Scientist: The target is a ribbon-helix-helix domain-containing protein from Arenibaculum sp., possibly just one domain of it: MTDPAREDGVRMPRSANPQSQVTRTVVVRGHRTSIRMESVFWHLIESISTTEGLGVDDLLSEIDARRGQLTLTAAVRVFAVTYFKDAPPPR

The starting binder is this nanobody: QVQLVESGGGLVQPGGRLRLSCAASGFKFDNAWMQWYRQSPGTERELVAAIVVPADITDYGDSVKGRFTISRDNAKTTVYLEMNSLKPEDTATYYCSAWRRIKDYWGRGTQVTVSS

The two are predicted to dock like this:
């Protein structure tokens, strides 16, 4: 067996762009900075921004102020996942 | 209704130890960014320690690094601040805060006095 990633003899399709990361220039706590992260997380951040009525730069500034030892991108990912995991169950 | 209640403050001699507790209610504790702040009269409030729940990523103010430890107990919905090697400069009101769903919540504070 030459490729252990195969499953049931069918190779899973690869992403057409394995580096589907998007760079945006933003203002974080008064500083222009560039953030590169997966487009899905930009979508999640935009969704939170809309729901809470807080601009993206302001939201990123709040996360940056509280990130501790994390990089800003890691903190954004943790925040976004935590935010949506916290949604009430459907009923 | 979110409530944060600090306890464990008191009078202690220099070099002593205290453990502060922040009991949380009214929200899921395991999805919050929790912090301890302190303030002395005539000064601005300063960050002492922070913990990002659930990842347990911590950060500390420079003046307390190596002496203070933040931790949590999800079963009790409580955050702790373990304070060792206390100095008179650590005298302050200590406040617990939570940042959850972009809202800040604050406790009423607990007094810590380090004096001979």
């Amino acid at each position: 067996m030459t490729d252990p990633a195969r499953e049931d003899g069918v190779r899973m399709p690869r992403s057409a762009n394995p580096q589907s990361q998007v760079t945006r220039t933003v203002v974080v706590r008064g500083h222009r900075t560039s953030i590169r992260m997966e487009s899905v997380f930009w979508h999640l951040i935009e969704s939170i921004s809309t729901t809470e009525g807080l601009g993206v730069d302001d939201l990123l500034s709040e996360i940056d102020a509280r990130r501790g030892q994390l990089t800003l991108t890691a903190a954004v990912r943790v925040f976004a996942v935590t935010y949506f995991k916290d949604a009430p169950p459907p009923r | 209704q979110v409530q944060l209640v600090e306890s464990g403050g008191g009078l202690v001699q220099p070099g002593g130890r205290l453990r502060l507790s922040c009991a949380a209610s009214g929200f899921k504790f395991d999805n919050a960014w929790m912090q301890w702040y302190r303030q002395s009269p005539g000064t601005e409030r300063e960050l002492v320690a922070a913990i990002v729940v659930p990842a347990d990523i911590t950060d500390y103010g420079d003046s307390v690094k190596g002496r203070f430890t933040i931790s949590r107990d999800n079963a009790k919905t409580t955050v702790y601040l373990e304070m060792n090697s206390l100095k008179p400069e650590d005298t302050a009101t200590y406040y617990c805060s939570a940042w959850r769903r972009i809202k800040d919540y604050w406790g009423r504070g607990t007094q810590v006095t380090v004096s001979s």

How does it sit?

Colleague: All structures and outcomes here are computed predictions, not measurements. Numbering is sequential along each chain, with no antibody scheme. The binder's Trp33 and Trp99 lie against the target's helical Phe79 and Arg66, and binder Asp104 forms a salt bridge with that arginine. Binder Asn31, Arg100 and Arg101 meet the target around Tyr83 and Asp86, while CDR2 reaches the target loop holding Gly68 and Leu70.

Scientist: Each candidate swaps binder residues in the parent, the best design so far. What does Arg100Tyr do in CDR3?

Colleague: Arg100 forms a salt bridge with target Asp86. Predicted binding is about the same, so the parent stays. Tyrosine hydrogen-bonds to Asp86 and binder Lys28 picks up a salt bridge there, which may offset the lost one.

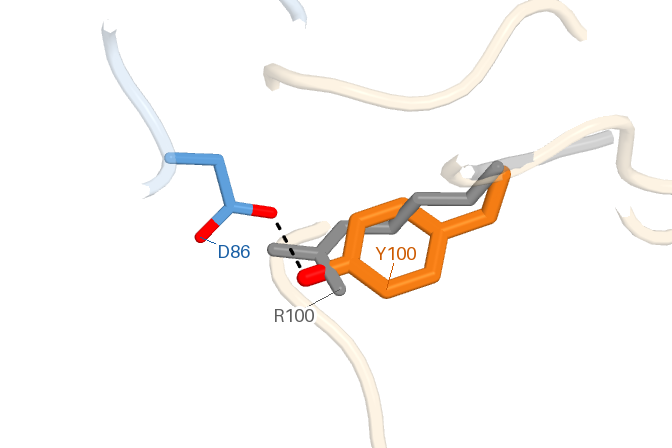
Arg100Tyr beside target Asp86, with the old side chain gray, the new one orange and target residues blue. Here and below, any dashes link polar atoms that lie close in one sampled model; the text goes by what most predictions agree on, which may be fewer bonds.

Scientist: And Trp99Tyr, in the same loop?

Colleague: Trp99 touches target Glu62, Ile63, Arg66 and Phe79. With tyrosine, predicted binding is weaker, and the swap is dropped. No reliable pose emerges, but the smaller ring probably cannot cover that patch.

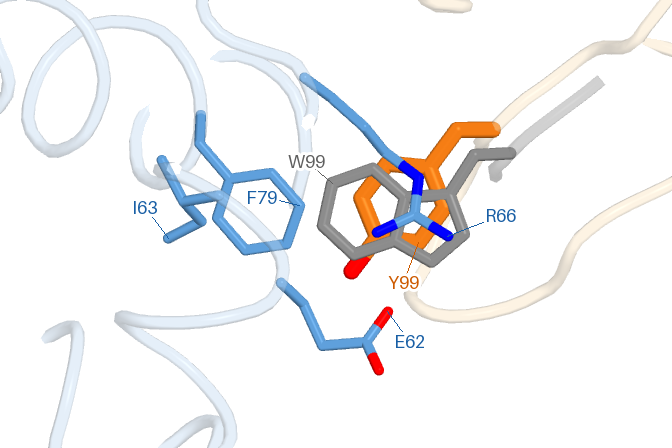
Trp99Tyr with target Glu62, Ile63, Arg66 and Phe79.

Scientist: What about Ile57Ser in CDR2?

Colleague: Ile57 rests against target Leu70. Predicted binding is stronger, making this the parent. Serine keeps that contact and binder Val52 now reaches Leu70 too, so less bulk may let the loop settle closer.

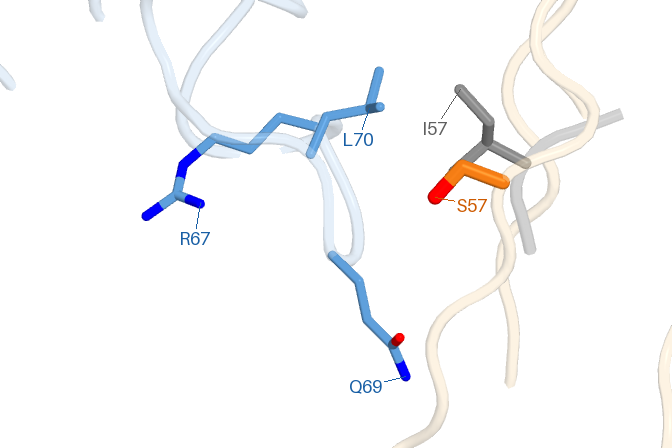
Ile57Ser with target Arg67, Gln69 and Leu70.

Scientist: Suppose Asp59Pro comes with Arg101Leu.

Colleague: Asp59, in CDR2, touches target Gly68 and Gln69. Arg101, in CDR3, hydrogen-bonds to target Tyr83, including its backbone, and touches Asp86 and Ala87. The pair makes predicted binding much weaker and is discarded. The pose is uncertain; proline could distort the backbone, and leucine's side chain cannot hydrogen-bond, so either might be responsible.

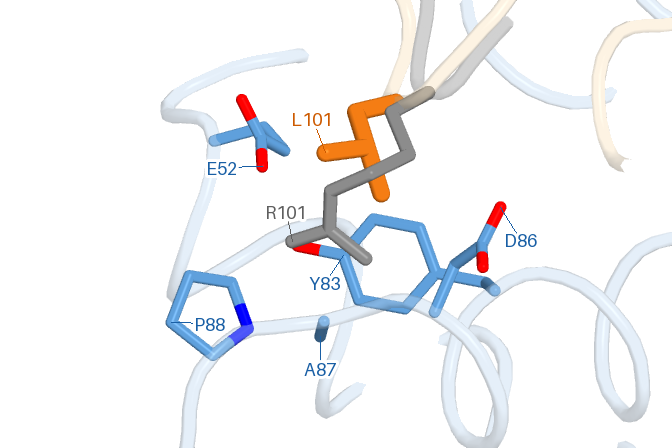
Arg101Leu with target Glu52, Tyr83, Asp86, Ala87 and Pro88.

Scientist: How does Arg101Phe fare alone?

Colleague: It replaces the same partner of target Tyr83. Predicted binding is weaker, so arginine stays. The ring adds contact with target Pro88, but the hydrogen bonds disappear, as does binder Arg100's salt bridge. Binder Asp30 also ends up near the like-charged target Asp86. This acidic spot probably prefers a flexible, positive side chain.

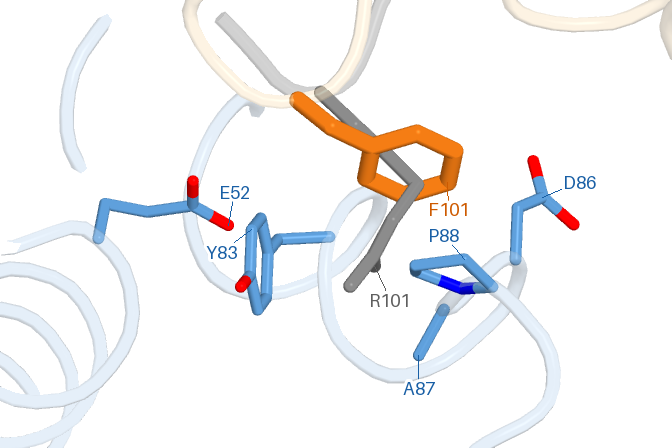
Arg101Phe with target Glu52, Tyr83, Asp86, Ala87 and Pro88.

Scientist: Take Asn31Asp in CDR1 with Asp59Tyr.

Colleague: Asn31 touches target Thr82 and hydrogen-bonds to Asp86, while Asp59 meets target Gly68 and Gln69. Predicted binding comes out weaker, and neither is kept. Asp31 gains a salt bridge with target Lys85 but sits near Asp86's negative charge. Tyr59 loses target Gln69, and binder Val52 loses target Leu70. Either site could account for the drop.

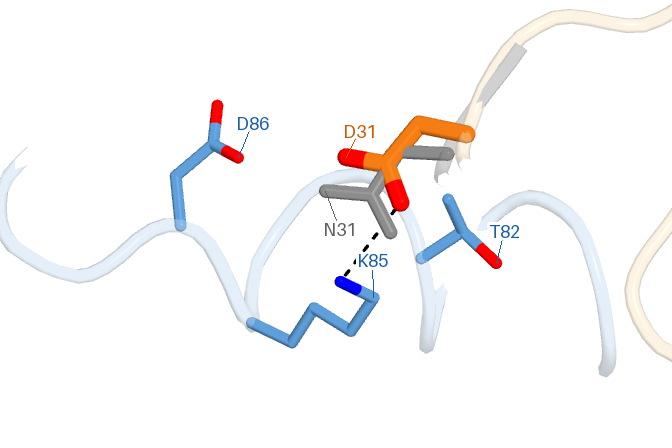
Asn31Asp with target Thr82, Lys85 and Asp86.

Scientist: What happens with Asp30Glu and Asp104Glu?

Colleague: Asp30, in CDR1, has no steady target contact; Asp104, in CDR3, pairs with target Arg66. Together they give stronger predicted binding and form the new parent. Glu104 keeps the salt bridge and Glu30 still lacks a steady partner, so the contacts don't explain the gain.

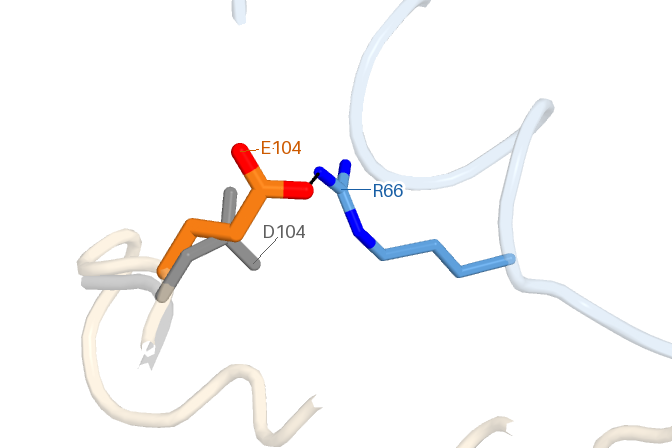
Asp104Glu with target Arg66.

Scientist: And Asn31Asp with Ile102Asp?

Colleague: Asn31 meets target Thr82 and Asp86, and Ile102, in CDR3, lies against target Glu52 and Phe79. Predicted binding is far weaker, so the parent stands. There is no trustworthy pose. A carboxylate between an acid and a hydrophobic ring is plausibly costly, though these swaps come together.

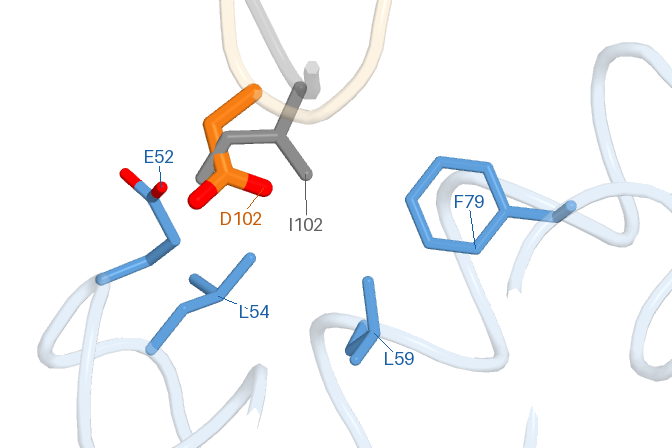
Ile102Asp, laid onto the parent's pose, with target Glu52, Leu54, Leu59 and Phe79.

Scientist: What of Trp33Ser in CDR1 plus Asp59Tyr?

Colleague: Trp33 covers target Ile63, Arg66, Ala75 and Phe79, and Asp59 adjoins target Gly68 and Gln69. This candidate is set aside, with much weaker predicted binding and no dependable placement. Serine would leave a largely hydrophobic patch uncovered, although Tyr59 may contribute.

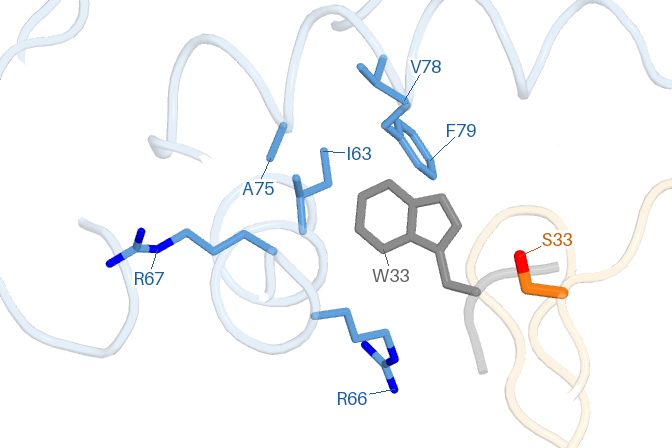
Trp33Ser with target Ile63, Arg66, Arg67, Ala75, Val78 and Phe79.

Scientist: How about Pro54Phe in CDR2 with Arg100Tyr?

Colleague: Pro54 only grazes target Val78 and Thr82, and Arg100 pairs with target Asp86. Predicted binding is stronger, and both carry forward. Phe54 lies against those two helix residues, Tyr100 hydrogen-bonds to Asp86, and binder Lys28 touches Asp86 too. Since Arg100Tyr alone was neutral in an earlier parent, the ring's added coverage at 54 is the likelier cause.

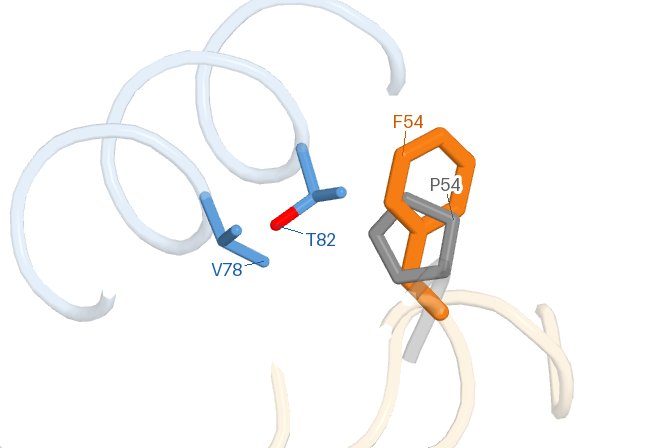
Pro54Phe with target Val78 and Thr82.

Scientist: Consider Glu30Thr with Phe54Met.

Colleague: In this parent Glu30 has a salt bridge with target Lys85, and Phe54 contacts target Val78 and Thr82. The result is weaker predicted binding, so both are rejected. Threonine has no steady partner, and methionine retains only Thr82. Losing the charge pair or the flat ring could each matter.

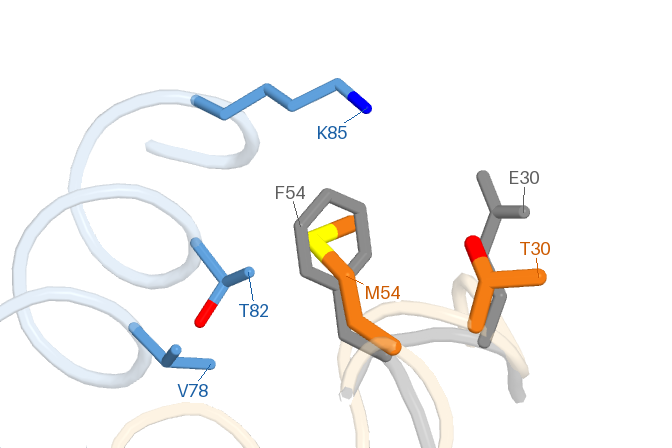
Phe54Met and Glu30Thr with target Val78, Thr82 and Lys85.

Scientist: What do Trp33Phe and Trp99Lys do?

Colleague: Both tryptophans touch target Ile63, Arg66 and Phe79. Predicted binding becomes much weaker, and the tryptophans remain. The binder cannot be placed with confidence. Presumably the pair gives up too much nonpolar surface, and lysine would bring positive charge near Arg66.

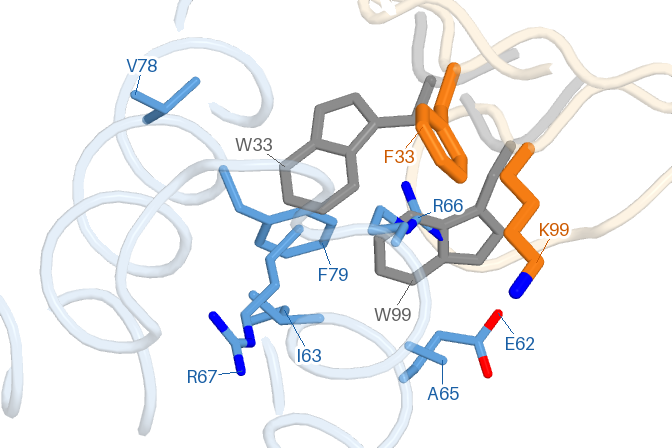
Trp33Phe and Trp99Lys with target Glu62, Ile63, Ala65, Arg66, Arg67, Val78 and Phe79.

Scientist: And Thr58Asn in CDR2?

Colleague: Thr58 just brushes target Gln69. Predicted binding is essentially unchanged, as is the parent. Asparagine makes the same faint contact, suggesting that this side chain contributes little.

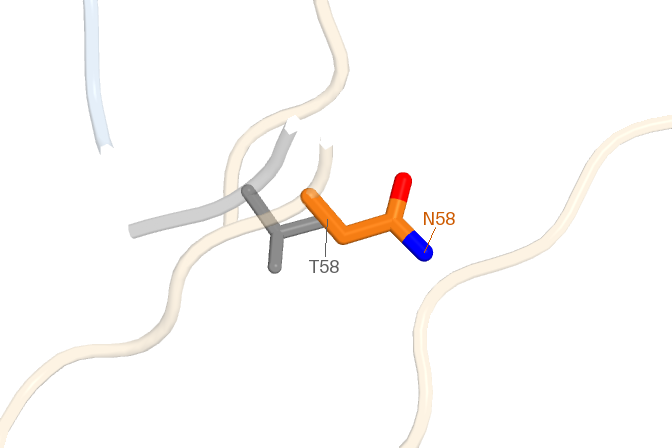
Thr58Asn, with no target residue close enough to be drawn.

Scientist: What about Thr58Ile with Arg101Tyr?

Colleague: Thr58 skims target Gln69; Arg101 hydrogen-bonds to target Tyr83's backbone and touches Asp86. Predicted binding is weaker, and the parent holds. Ile58 remains marginal. Tyr101 keeps that bond, adds one to target Ala87's backbone and reaches Pro88 and Pro89. However, binder Asn31, Tyr100 and residue 101 all lose contact with target Asp86, which may outweigh the gains, including a salt bridge to it from binder Lys28.

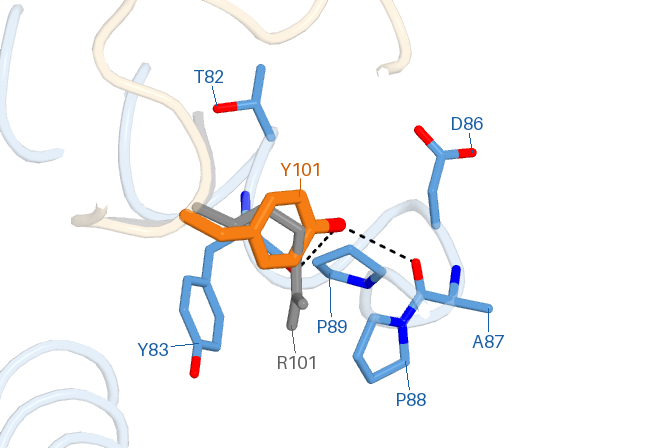
Arg101Tyr with target Thr82, Tyr83, Asp86, Ala87, Pro88 and Pro89.

Scientist: How do Lys28Thr in CDR1 and Val52Ile in CDR2 fare?

Colleague: Lys28 touches target Asp86, and Val52 touches target Leu70. With stronger predicted binding, this candidate becomes the parent. Thr28 hydrogen-bonds to Asp86, although binder Asn31 loses contact there. Ile52 extends to target Arg67, and binder Ala55 meets target Val78. The new bond or a snugger CDR2 could explain it.

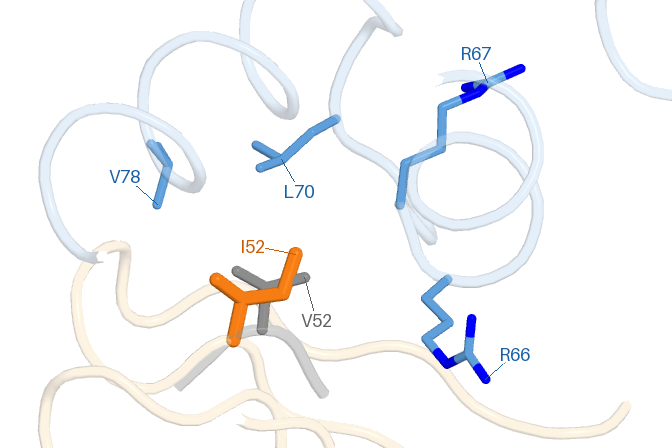
Val52Ile with target Arg66, Arg67, Leu70 and Val78.

Scientist: Suppose Thr28His accompanies Arg101Tyr.

Colleague: Thr28 hydrogen-bonds to target Asp86, and Arg101 meets target Tyr83 and Pro89. Predicted binding is weaker, so neither carries forward. Tyr101 adds target Pro88, but His28 merely touches Asp86, and binder Tyr100 loses its hydrogen bond there too. Again a ring at 101 coincides with disturbed bonding to Asp86, though histidine may share the blame.

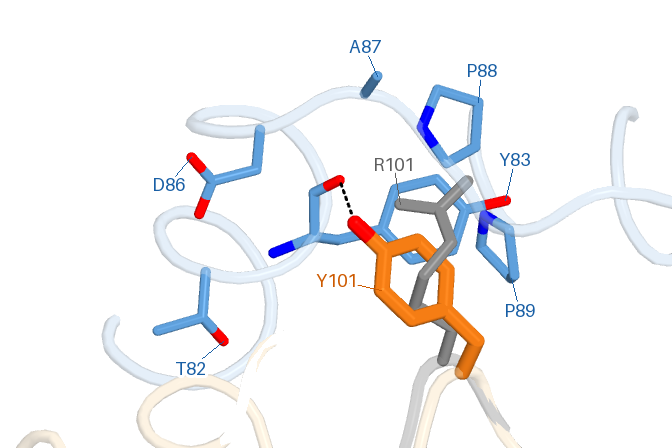
Arg101Tyr with target Thr82, Tyr83, Asp86, Ala87, Pro88 and Pro89.

Scientist: What does Asn31Asp do by itself?

Colleague: Here Asn31 hydrogen-bonds to target Lys85 and Thr82's backbone. Predicted binding stays about level, and asparagine is retained. Asp31 forms a salt bridge with Lys85 but sits near target Asp86, which loses its hydrogen bonds from binder Thr28 and Tyr100. These effects probably cancel, hinting that the partner swaps drove the earlier losses with Asp31.

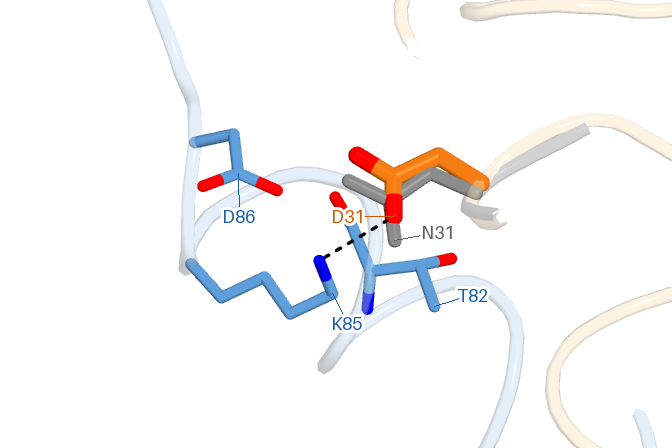
Asn31Asp with target Thr82, Lys85 and Asp86.

Scientist: And Ile102Val?

Colleague: Ile102 rests against target Glu52 and Phe79. There is no clear change in predicted binding, and the parent stays. Valine keeps both contacts, so a slightly smaller hydrophobic group seems sufficient.

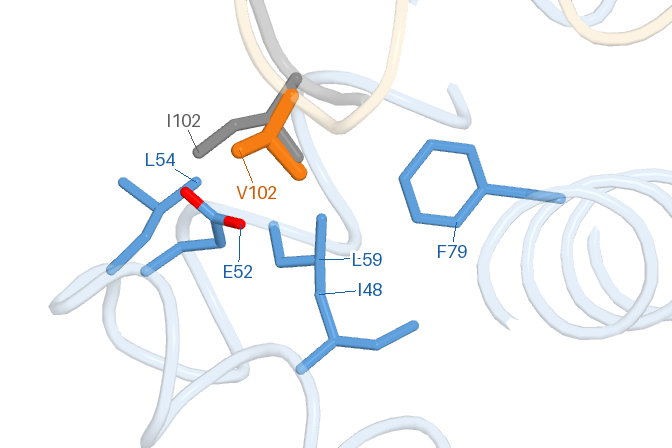
Ile102Val with target Ile48, Glu52, Leu54, Leu59 and Phe79.

Scientist: Which design is best overall?

Colleague: The one carrying Lys28Thr, Asp30Glu, Val52Ile, Pro54Phe, Ile57Ser, Arg100Tyr and Asp104Glu. Its predicted binding is much stronger than the starting design's, and its modelled interface is confident. Its sequence is: QVQLVESGGGLVQPGGRLRLSCAASGFTFENAWMQWYRQSPGTERELVAAIIVFADSTDYGDSVKGRFTISRDNAKTTVYLEMNSLKPEDTATYYCSAWYRIKEYWGRGTQVTVSS

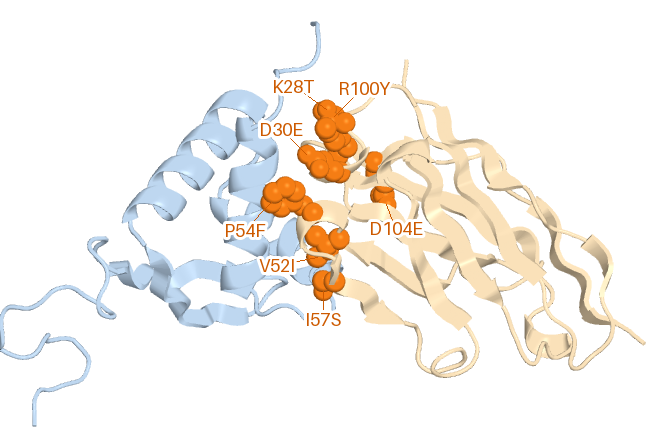
The whole final complex, with the target pale blue, the binder pale orange and side chains that differ from the start as orange spheres.

Scientist: So what does this target want from a binder?

Colleague: The predictions favor tryptophans at binder 33 and 99 over target Ile63, Arg66 and Phe79, with isoleucine or valine at 102 alongside. Around them, they favor acids at binder 104 and 30 facing target Arg66 and Lys85, hydrogen-bond donors at 28 and 100 for target Asp86, and arginine at 101 against target Tyr83. In CDR2, they favor a small serine at 57 and isoleucine at 52 by target Leu70, and phenylalanine at 54 over target Thr82. Several of these preferences rest on paired swaps.

They argue against shrinking either tryptophan, putting a ring or leucine at 101, or placing an acid at 102, though only Trp99Tyr and Arg101Phe show a cost on their own. Every candidate replacing binder Asp59 also has weaker predicted binding, always with another swap present. An extra salt bridge or contact seems to offer little when it disrupts the bonds around target Asp86.